# Redesigning a nanobody against a Moraxellaceae terminase

The target, a terminase from Moraxellaceae (possibly a single domain): MAKTATQLLRRLMTKADLSNQVSALALLNARQTWSDYVDTQDNQRDWTDVQTVLTELSIIVKQICAGDCRINPETRKDLADLVTMLRHSIATGEILEPKPVPMPMPEPANDDDDGKEAA

The starting nanobody, numbered sequentially rather than by an antibody scheme: QVQLVETGGGLVQAGGSLRLSCATSGFDFSRQLAGWYRQAPGKERELVASIDSEGLTVYADSVKGRFTISRDNAKNTISLEMNSLKPDDTAVYYCNITTTSGGYEQNWGQGTQVTVSS

A model of the two together, with the target as the first chain:
């Protein structure tokens, strides 16, 4: 079952039990930043938000690697999968969890005076 | 035009309680990361508690079990209930809201003094 970045962040928030506040705050900030990013229409999304989430996640990884933070072992893969997914999105330009721009409403029928030209 | 106004600070004896409130306006409160930070003289500003738009919380280790952050989206307020206060909790407490969209911005209140006497 493939999980979205949103789902992975929720699992980490509820199950990772990060043992220090630096990591816990980084995770909370990552989740909020991602939530704001995915709630934004595709043409207004900013890749710096994806970079921000990766930066916050890297803080968590650094704390774990230094031995300053423990993480619930069952969520280690969730963290790794999330980092991989975000890096892949940046590397390929693939927009995760897209929110397409709504299509414009059709013009009224009496406005069909052939304003369009042949291609 | 984002505004954050803290109230509820004051002087209290050790073991006592205070409730801080932060009134917010000028943005869509229901989608913001909110928090309380504090700064004691000669120290860096530090996290006390944060709450996200879904109600998930983070607390500093020094306040866990004693402080409770909450948000009321209908009233656009963030609250911090502080129980079992200690002299080490003495600081200026600041409300924080992070507003969204591609130019991430943090907004701070003016701060409210909390003083805990022994």
């Amino acid at each position: 079952m493939a999980k979205t970045a949103t789902q992975l962040l929720r699992r980490l928030m509820t199950k990772a039990d990060l043992s220090n506040q630096v990591s816990a705050l980084a995770l909370l900030n990552a989740r909020q930043t991602w939530s704001d990013y995915v709630d934004t229409q595709d043409n207004q999304r900013d890749w710096t938000d994806v970079q921000t989430v990766l930066t916050e996640l890297s803080i968590i990884v650094k704390q774990i690697c230094a031995g300053d933070c423990r993480i619930n072992p069952e969520t280690r893969k969730d963290l790794a999968d999330l980092v991989t997914m975000l890096r892949h999105s940046i590397a390929t330009g693939e927009i995760l969890e897209p929110k397409p721009v709504p299509m414009p409403m059709p013009e009224p029928a009496n406005d069909d005076d052939d304003g369009k030209e042949a291609a | 035009q984002v505004q954050l106004v803290e109230t509820g600070g004051g002087l209290v004896q050790a073991g006592g309680s205070l409730r801080l409130s932060c009134a917010t306006s000028g943005f869509d409160f229901s989608r913001q990361l909110a928090g309380w930070y504090r700064q004691a003289p000669g120290k860096e500003r530090e996290l006390v508690a944060s709450i996200d738009s879904e109600g998930l919380t983070v607390y500093a280790d020094s306040v866990k079990g004693r402080f409770t952050i909450s948000r009321d989206n209908a009233k656009n307020t963030i609250s911090l209930e502080m129980n079992s206060l200690k002299p080490d909790d003495t600081a200026v407490y600041y409300c924080n809201i992070t507003t969204t969209s591609g130019g991430y911005e943090q907004n701070w209140g003016q701060g409210t003094q909390v003083t805990v006497s022994s």

Every structure and binding outcome here is a prediction, not a measurement.

## Arginine 31 to lysine

The first design changes arginine 31 to lysine in CDR1, where the arginine forms a salt bridge with the target's Asp39. Carrying this substitution, the nanobody is predicted to attach less firmly.

Lys31 gives up the bridge and makes a backbone hydrogen bond to the target's Gln32, while the binder's Thr100 picks up the target's Thr33 and Asp36. These contacts alone don't explain the decline, and the starting sequence remains the reference.

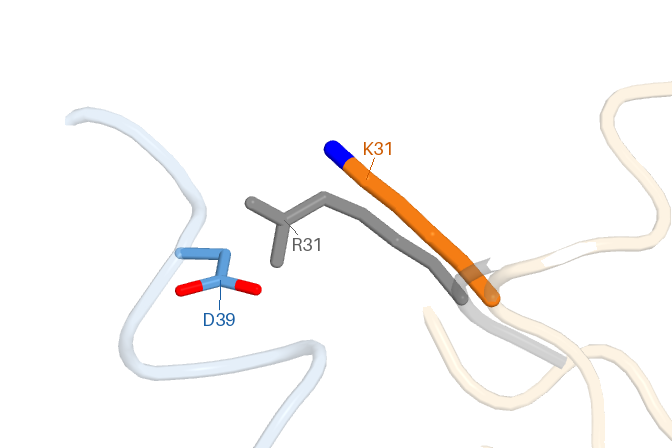
Arginine 31 to lysine near Asp39, with the old side chain gray, the new one orange and target residues blue. These views use one predicted model apiece and draw its polar contacts as dashes; only those that persist from model to model count as bonds in the text.

## Threonine 100 to asparagine

Next comes threonine 100 to asparagine, at a CDR3 position with no steady target contact in the reference. The variant shows greatly reduced predicted binding.

The complex has no reliable pose, so there are no new contacts to interpret.

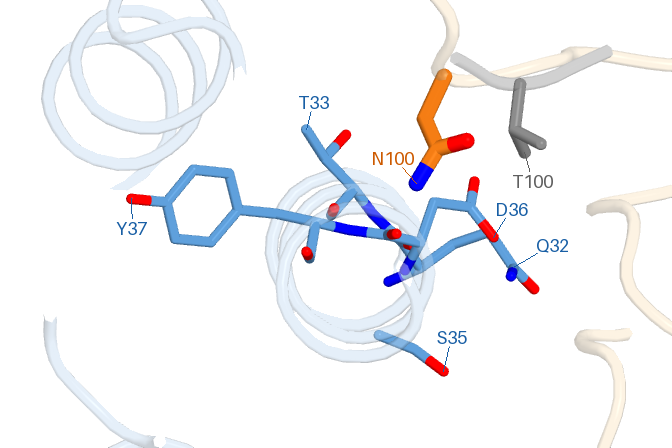
Threonine 100 to asparagine, overlaid on the earlier pose near the target's Gln32, Thr33 and Asp36.

## Threonine 100 to asparagine, tyrosine 104 to arginine

This design pairs threonine 100 to asparagine with tyrosine 104 to arginine, also in CDR3. The tyrosine only grazes the target's Asn29 and Thr52. Predicted affinity rises above the reference, and both substitutions carry forward.

Asn100 hydrogen-bonds to the target's Asp49, while Arg104 hydrogen-bonds to its Thr33 and rests against Thr52. Since Asn100 alone fared poorly, the arginine makes the difference in this pairing. Its long, positively charged side chain plausibly suits this polar, acidic region.

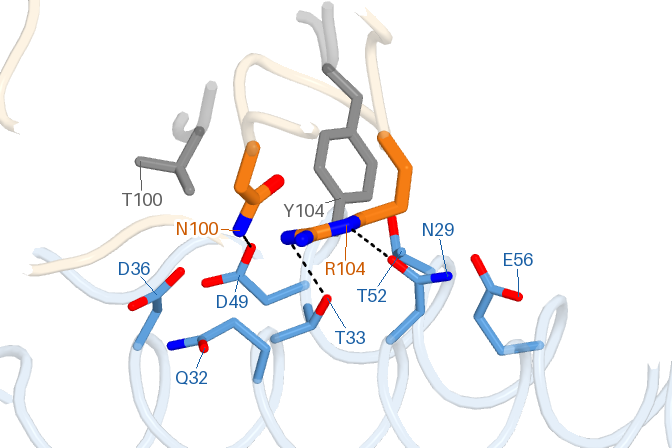
Tyrosine 104 to arginine and threonine 100 to asparagine, with the old binder overlaid on the new pose near the target's Thr33, Asp49 and Thr52.

## Glutamine 32 to aspartate, valine 58 to phenylalanine

Here the substitutions are glutamine 32 to aspartate in CDR1 and valine 58 to phenylalanine in CDR2. The glutamine brushes the target's own Gln32, and the valine sits against the target's Ala24 and Leu28. With both changes, affinity will probably fall sharply.

No dependable pose emerges. The ring may crowd the target's helix, or the new negative charge may be unwelcome, but the two cannot be separated.

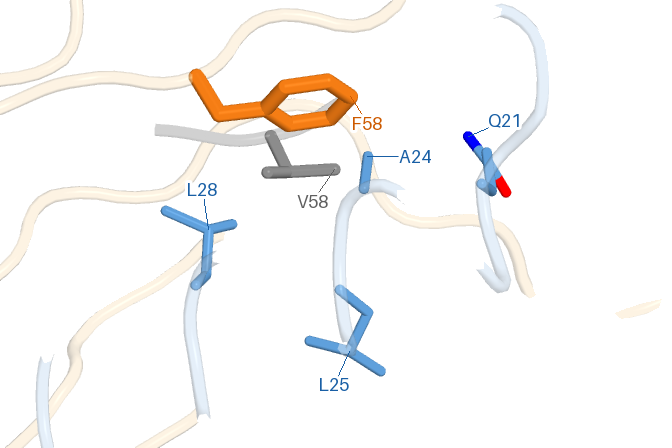
Valine 58 to phenylalanine beside the target's Ala24, Leu25 and Leu28.

## Leucine 33 to glycine

In CDR1, leucine 33 to glycine removes a side chain that packs against the target's Leu28 and Asn29. With this applied, predicted binding is much weaker.

The placement of the nanobody becomes uncertain. Glycine offers no hydrophobic surface and loosens the backbone, and either effect could contribute.

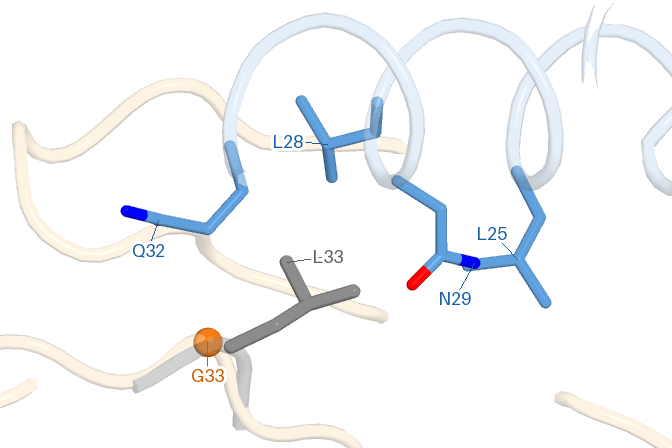
Leucine 33 to glycine, overlaid on the earlier pose near the target's Leu28 and Asn29.

## Asparagine 100 to aspartate, arginine 104 to lysine

This design makes two CDR3 changes, asparagine 100 to aspartate and arginine 104 to lysine. The asparagine hydrogen-bonds to the target's Asp49, and the arginine engages its Thr33 and Thr52. Carrying both, the nanobody is expected to attach far less firmly.

There is no trustworthy pose. Aspartate would replace a hydrogen-bond donor with a negative charge facing Asp49, a plausible source of trouble, though this design doesn't isolate it.

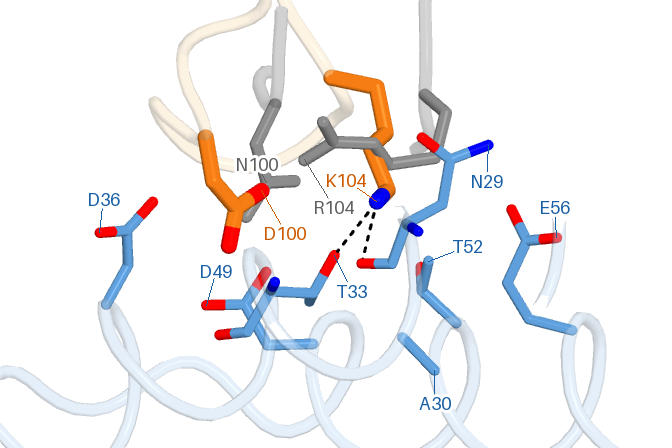
Arginine 104 to lysine and asparagine 100 to aspartate near the target's Thr33, Asp49 and Thr52.

## Glycine 102 to alanine, glycine 103 to serine

Also in CDR3, glycine 102 to alanine comes with glycine 103 to serine. Gly102 lightly touches the target's Thr48, and Gly103 has no stable partner. The variant shows a large drop in predicted binding.

Ala102 skims the target's Asp49, Ser103 finds nothing steady, and the binder's Asn100 loses its hydrogen bond to Asp49. Glycine permits backbone angles that other residues resist, so one or both may be needed to shape the loop.

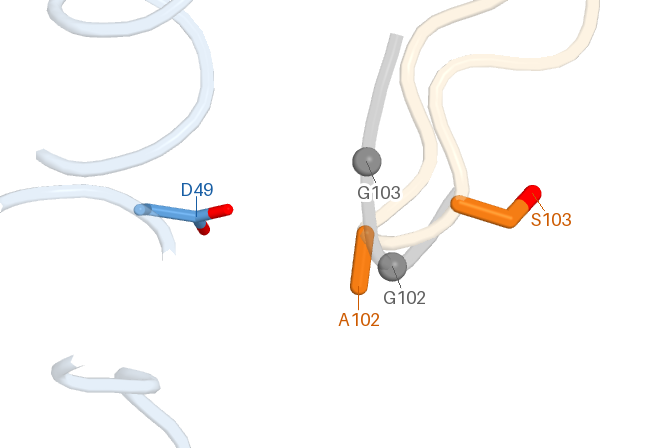
Glycine 102 to alanine and glycine 103 to serine, with the old binder overlaid on the new pose near the target's Asp49.

## Leucine 33 to lysine

Leucine 33 to lysine puts a charged side chain where the leucine meets the target's Leu28 and Asn29. Affinity probably sinks below the reference.

Lys33 packs against the target's Leu28 and Gln32 and hydrogen-bonds to its Asn29. The binder gains some packing elsewhere, but its Asn100 lets go of the target's Asp49. Lysine's hydrocarbon stem may be only a partial stand-in for leucine's shape.

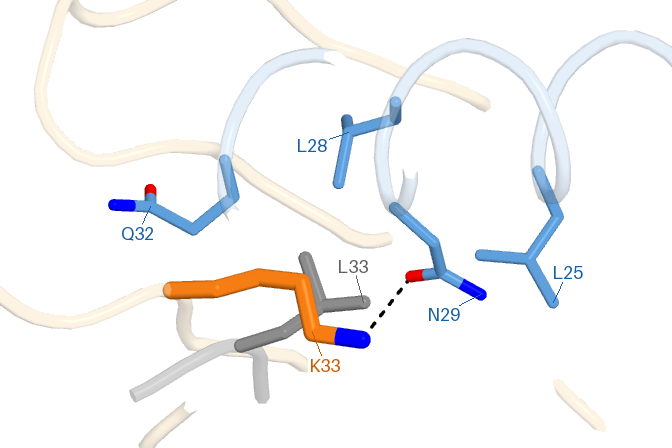
Leucine 33 to lysine among the target's Leu28, Asn29 and Gln32.

## Leucine 33 to alanine

Leucine 33 to alanine trims the side chain touching the target's Leu28 and Asn29 to a methyl group. In this case, affinity is expected to decrease steeply.

Ala33 packs only against the target's Gln32. Together with the glycine result, this suggests that the position needs enough length to reach the target's Leu28.

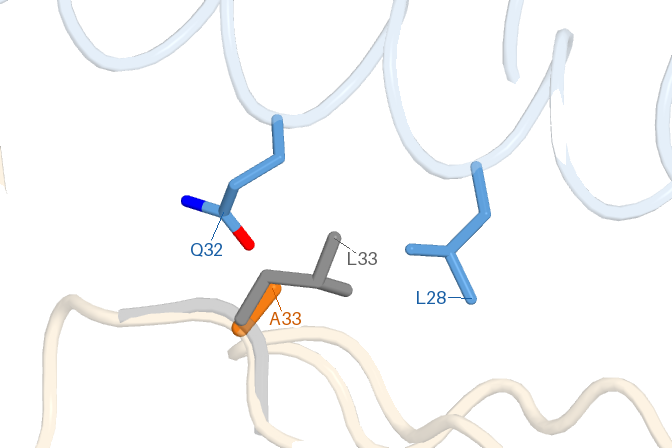
Leucine 33 to alanine, with the old binder overlaid on the new pose beside the target's Leu28 and Gln32.

## Aspartate 52 to leucine

In CDR2, aspartate 52 to leucine replaces a residue that lies against the target's Leu28 and forms a salt bridge with its Arg31. With this applied, predicted binding is greatly reduced.

Leu52 touches the target's Arg31 but cannot pair with its charge, and the pose shifts. The binder's Arg31, Glu54 and Val58 each lose a contact. New ones, including a salt bridge from its Arg104 to the target's Glu56, don't compensate. The aspartate's charge pair probably helps hold the nanobody in register.

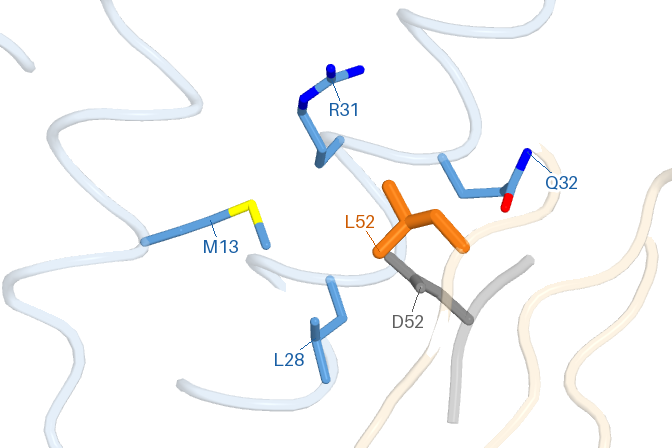
Aspartate 52 to leucine near the target's Leu28 and Arg31.

## Valine 58 to phenylalanine, arginine 104 to serine

Valine 58 to phenylalanine returns, now with arginine 104 to serine. The valine contacts the target's Ala24 and Leu28, and the arginine its Thr33 and Thr52. Carrying this pair, the nanobody is predicted to hold on much less firmly.

No convincing pose forms. Both designs containing Phe58 fare badly, but neither tests it alone, and serine's short reach could matter just as much.

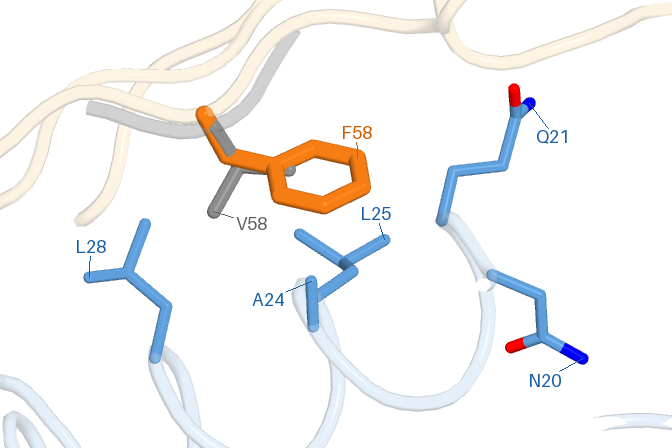
Valine 58 to phenylalanine, overlaid on the earlier pose near the target's Ala24 and Leu28.

## Arginine 104 to isoleucine

Arginine 104 to isoleucine changes only the residue that hydrogen-bonds to the target's Thr33 and leans on its Thr52. The variant shows far weaker computed binding.

The complex again lacks a reliable pose. Isoleucine has neither a charge nor a side-chain hydrogen-bond donor, supporting the idea that this position prefers a long, basic residue.

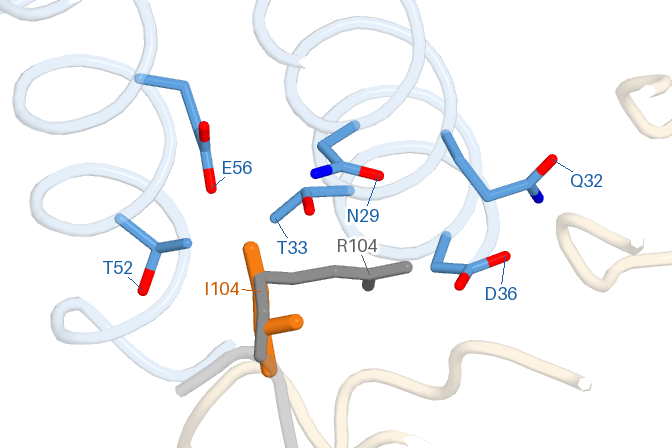
Arginine 104 to isoleucine near the target's Thr33, Thr52 and Glu56.

## Leucine 56 to phenylalanine

In CDR2, leucine 56 to phenylalanine enlarges a side chain that rests on the target's Met13. Affinity probably climbs above the reference, and this design takes its place.

Phe56 keeps Met13 and also reaches the target's Thr14 and Arg31. Aromatic rings pack well against methionine and arginine, so the gain likely comes from covering more of this patch.

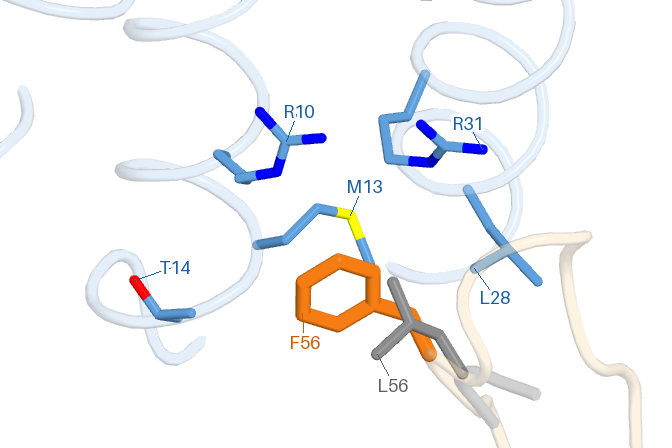
Leucine 56 to phenylalanine among the target's Met13, Thr14 and Arg31.

## Arginine 31 to lysine, alongside Phe56

Arginine 31 to lysine is now made in the updated reference. Here the arginine packs and forms a salt bridge with the target's Asp39, and makes a backbone hydrogen bond to its Gln32. With the substitution, affinity is expected to increase, making this the new reference.

Lys31 keeps only the backbone bond, and the binder's Leu33 loses contact with the target's Asn29. Nothing in these contacts explains the gain. The same substitution hurt the starting design, so its effect evidently depends on the rest of the binder.

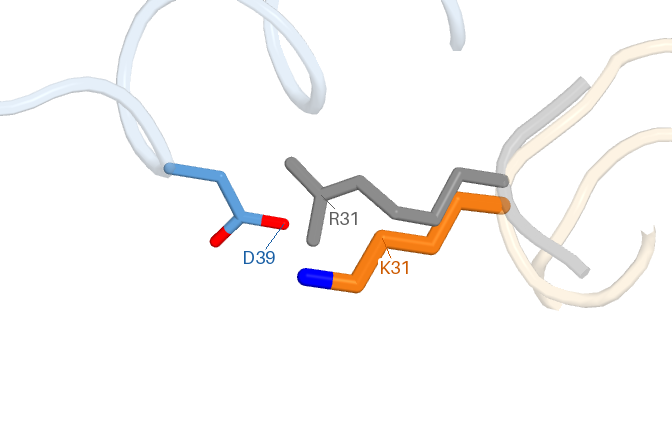
Arginine 31 to lysine beside the target's Asp39.

## Leucine 33 to phenylalanine

Leucine 33 to phenylalanine adds bulk where the leucine now packs against the target's Leu28 and Gln32. With this applied, predicted binding falls a long way.

No clear pose results. Smaller, charged and aromatic replacements have all done worse, suggesting a snug site that fits leucine's size and shape.

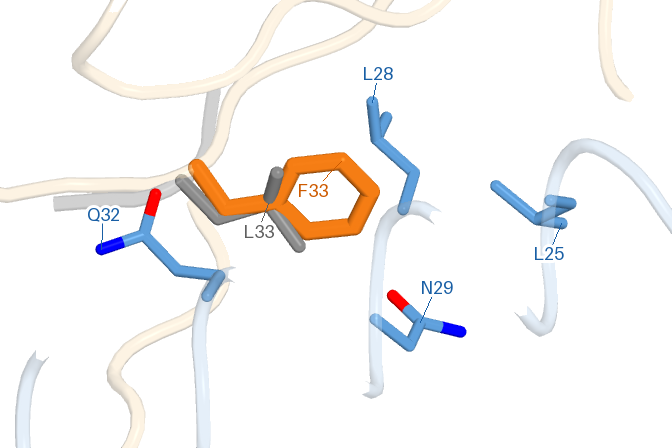
Leucine 33 to phenylalanine near the target's Leu28, Asn29 and Gln32.

## Alanine 34 to proline, glycine 102 to arginine

This design combines alanine 34 to proline in CDR1 with glycine 102 to arginine in CDR3. Neither original residue has a steady target contact in the reference. Carrying both, the nanobody is predicted to attach less firmly.

Pro34 makes no lasting contact, and Arg102 just grazes the target's Thr48 and Thr52. The binder's Leu33 regains the target's Asn29, but its Lys31 and Asn100 lose their hydrogen bonds. Both substitutions restrict the backbone, so either might disturb its neighbors.

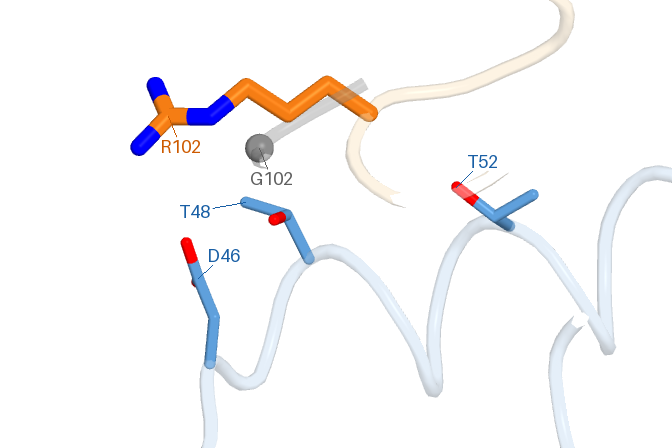
Glycine 102 to arginine, with the old binder overlaid on the new pose near the target's Asp46, Thr48 and Thr52.

## Leucine 33 to phenylalanine, glutamate 54 to isoleucine

Leucine 33 to phenylalanine is joined by glutamate 54 to isoleucine in CDR2. The leucine touches the target's Leu28 and Gln32, while the glutamate forms salt bridges with its Arg10 and Arg31. The variant shows sharply reduced predicted binding.

There is no dependable pose. Isoleucine cannot form those bridges, but Phe33 did similar damage alone, so the cost of losing the glutamate is unknown.

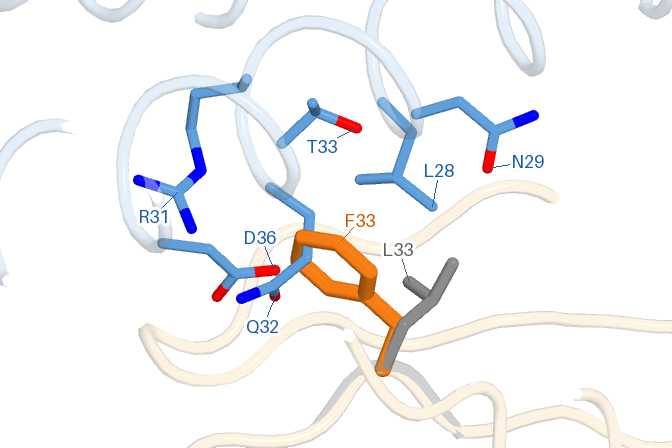
Leucine 33 to phenylalanine, overlaid on the earlier pose near the target's Leu28 and Gln32.

## Tyrosine 59 to phenylalanine, arginine 104 to lysine

Here tyrosine 59 to phenylalanine in CDR2 accompanies arginine 104 to lysine. The tyrosine brushes the target's Gln21, and in this reference the arginine only lightly touches its Asn29, Thr33 and Thr52. Affinity probably stays about level, and the reference is kept.

Phe59 still brushes Gln21, while Lys104 packs against Thr33 and hydrogen-bonds to it. Lysine seems tolerable here, which points toward Asp100 as the problem in their earlier pairing, although the backgrounds differ.

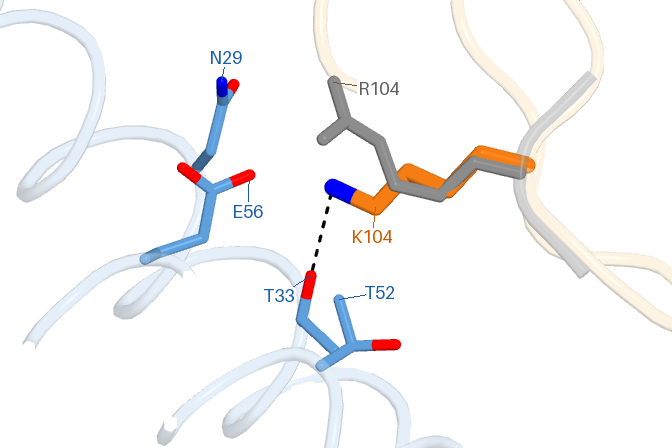
Arginine 104 to lysine near the target's Asn29, Thr33 and Thr52.

## The resulting nanobody

The best design overall carries arginine 31 to lysine, leucine 56 to phenylalanine, threonine 100 to asparagine and tyrosine 104 to arginine. It is predicted to bind far better than the start, with a confidently modelled interface.

Its sequence: QVQLVETGGGLVQAGGSLRLSCATSGFDFSKQLAGWYRQAPGKERELVASIDSEGFTVYADSVKGRFTISRDNAKNTISLEMNSLKPDDTAVYYCNITTNSGGREQNWGQGTQVTVSS

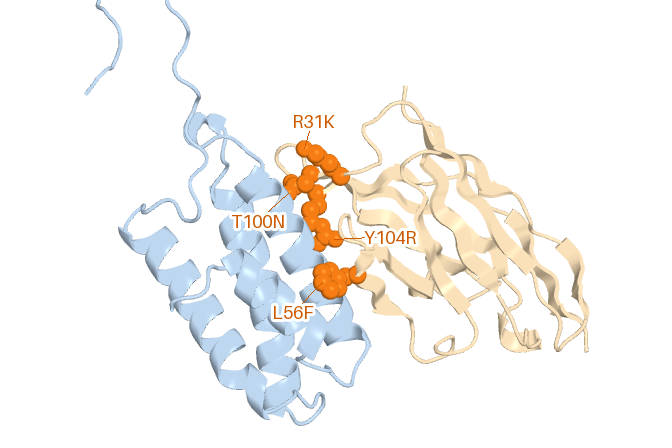
The whole final complex, with the target pale blue, the binder pale orange and side chains that differ from the start as orange spheres.

## What this target wants

The predictions favor close hydrophobic packing on the target's helical surface around Ala24, Leu25 and Leu28, supplied by the binder's Leu33, Val58 and framework Leu47. Leucine beats every alternative tried at 33, while position 56 benefits from an aromatic ring against the target's Met13 and Arg31.

They also favor acidic partners for the target's arginines. The binder's Asp52 pairs with the target's Arg31, and its Glu54 with both Arg10 and Arg31, though only Asp52 was tested alone. Hydrogen bonds complete this face, from the binder's Ser53 to the target's Arg31 and Gln32, and from framework Asp61 to the target's Gln21. Lysine at binder position 31, whose bond to the target's Gln32 involves the backbone, is favored only in the later background.

In CDR3, the predictions favor Asn100 facing the target's Asp49, provided position 104 is long and basic. They argue against shrinking Leu33 or making it aromatic, and against a hydrophobic residue at 52 or 104. Less certainly, since these changes came only in pairs, they also discourage aspartate at 100, phenylalanine at 58 and replacing the glycines at 102 and 103.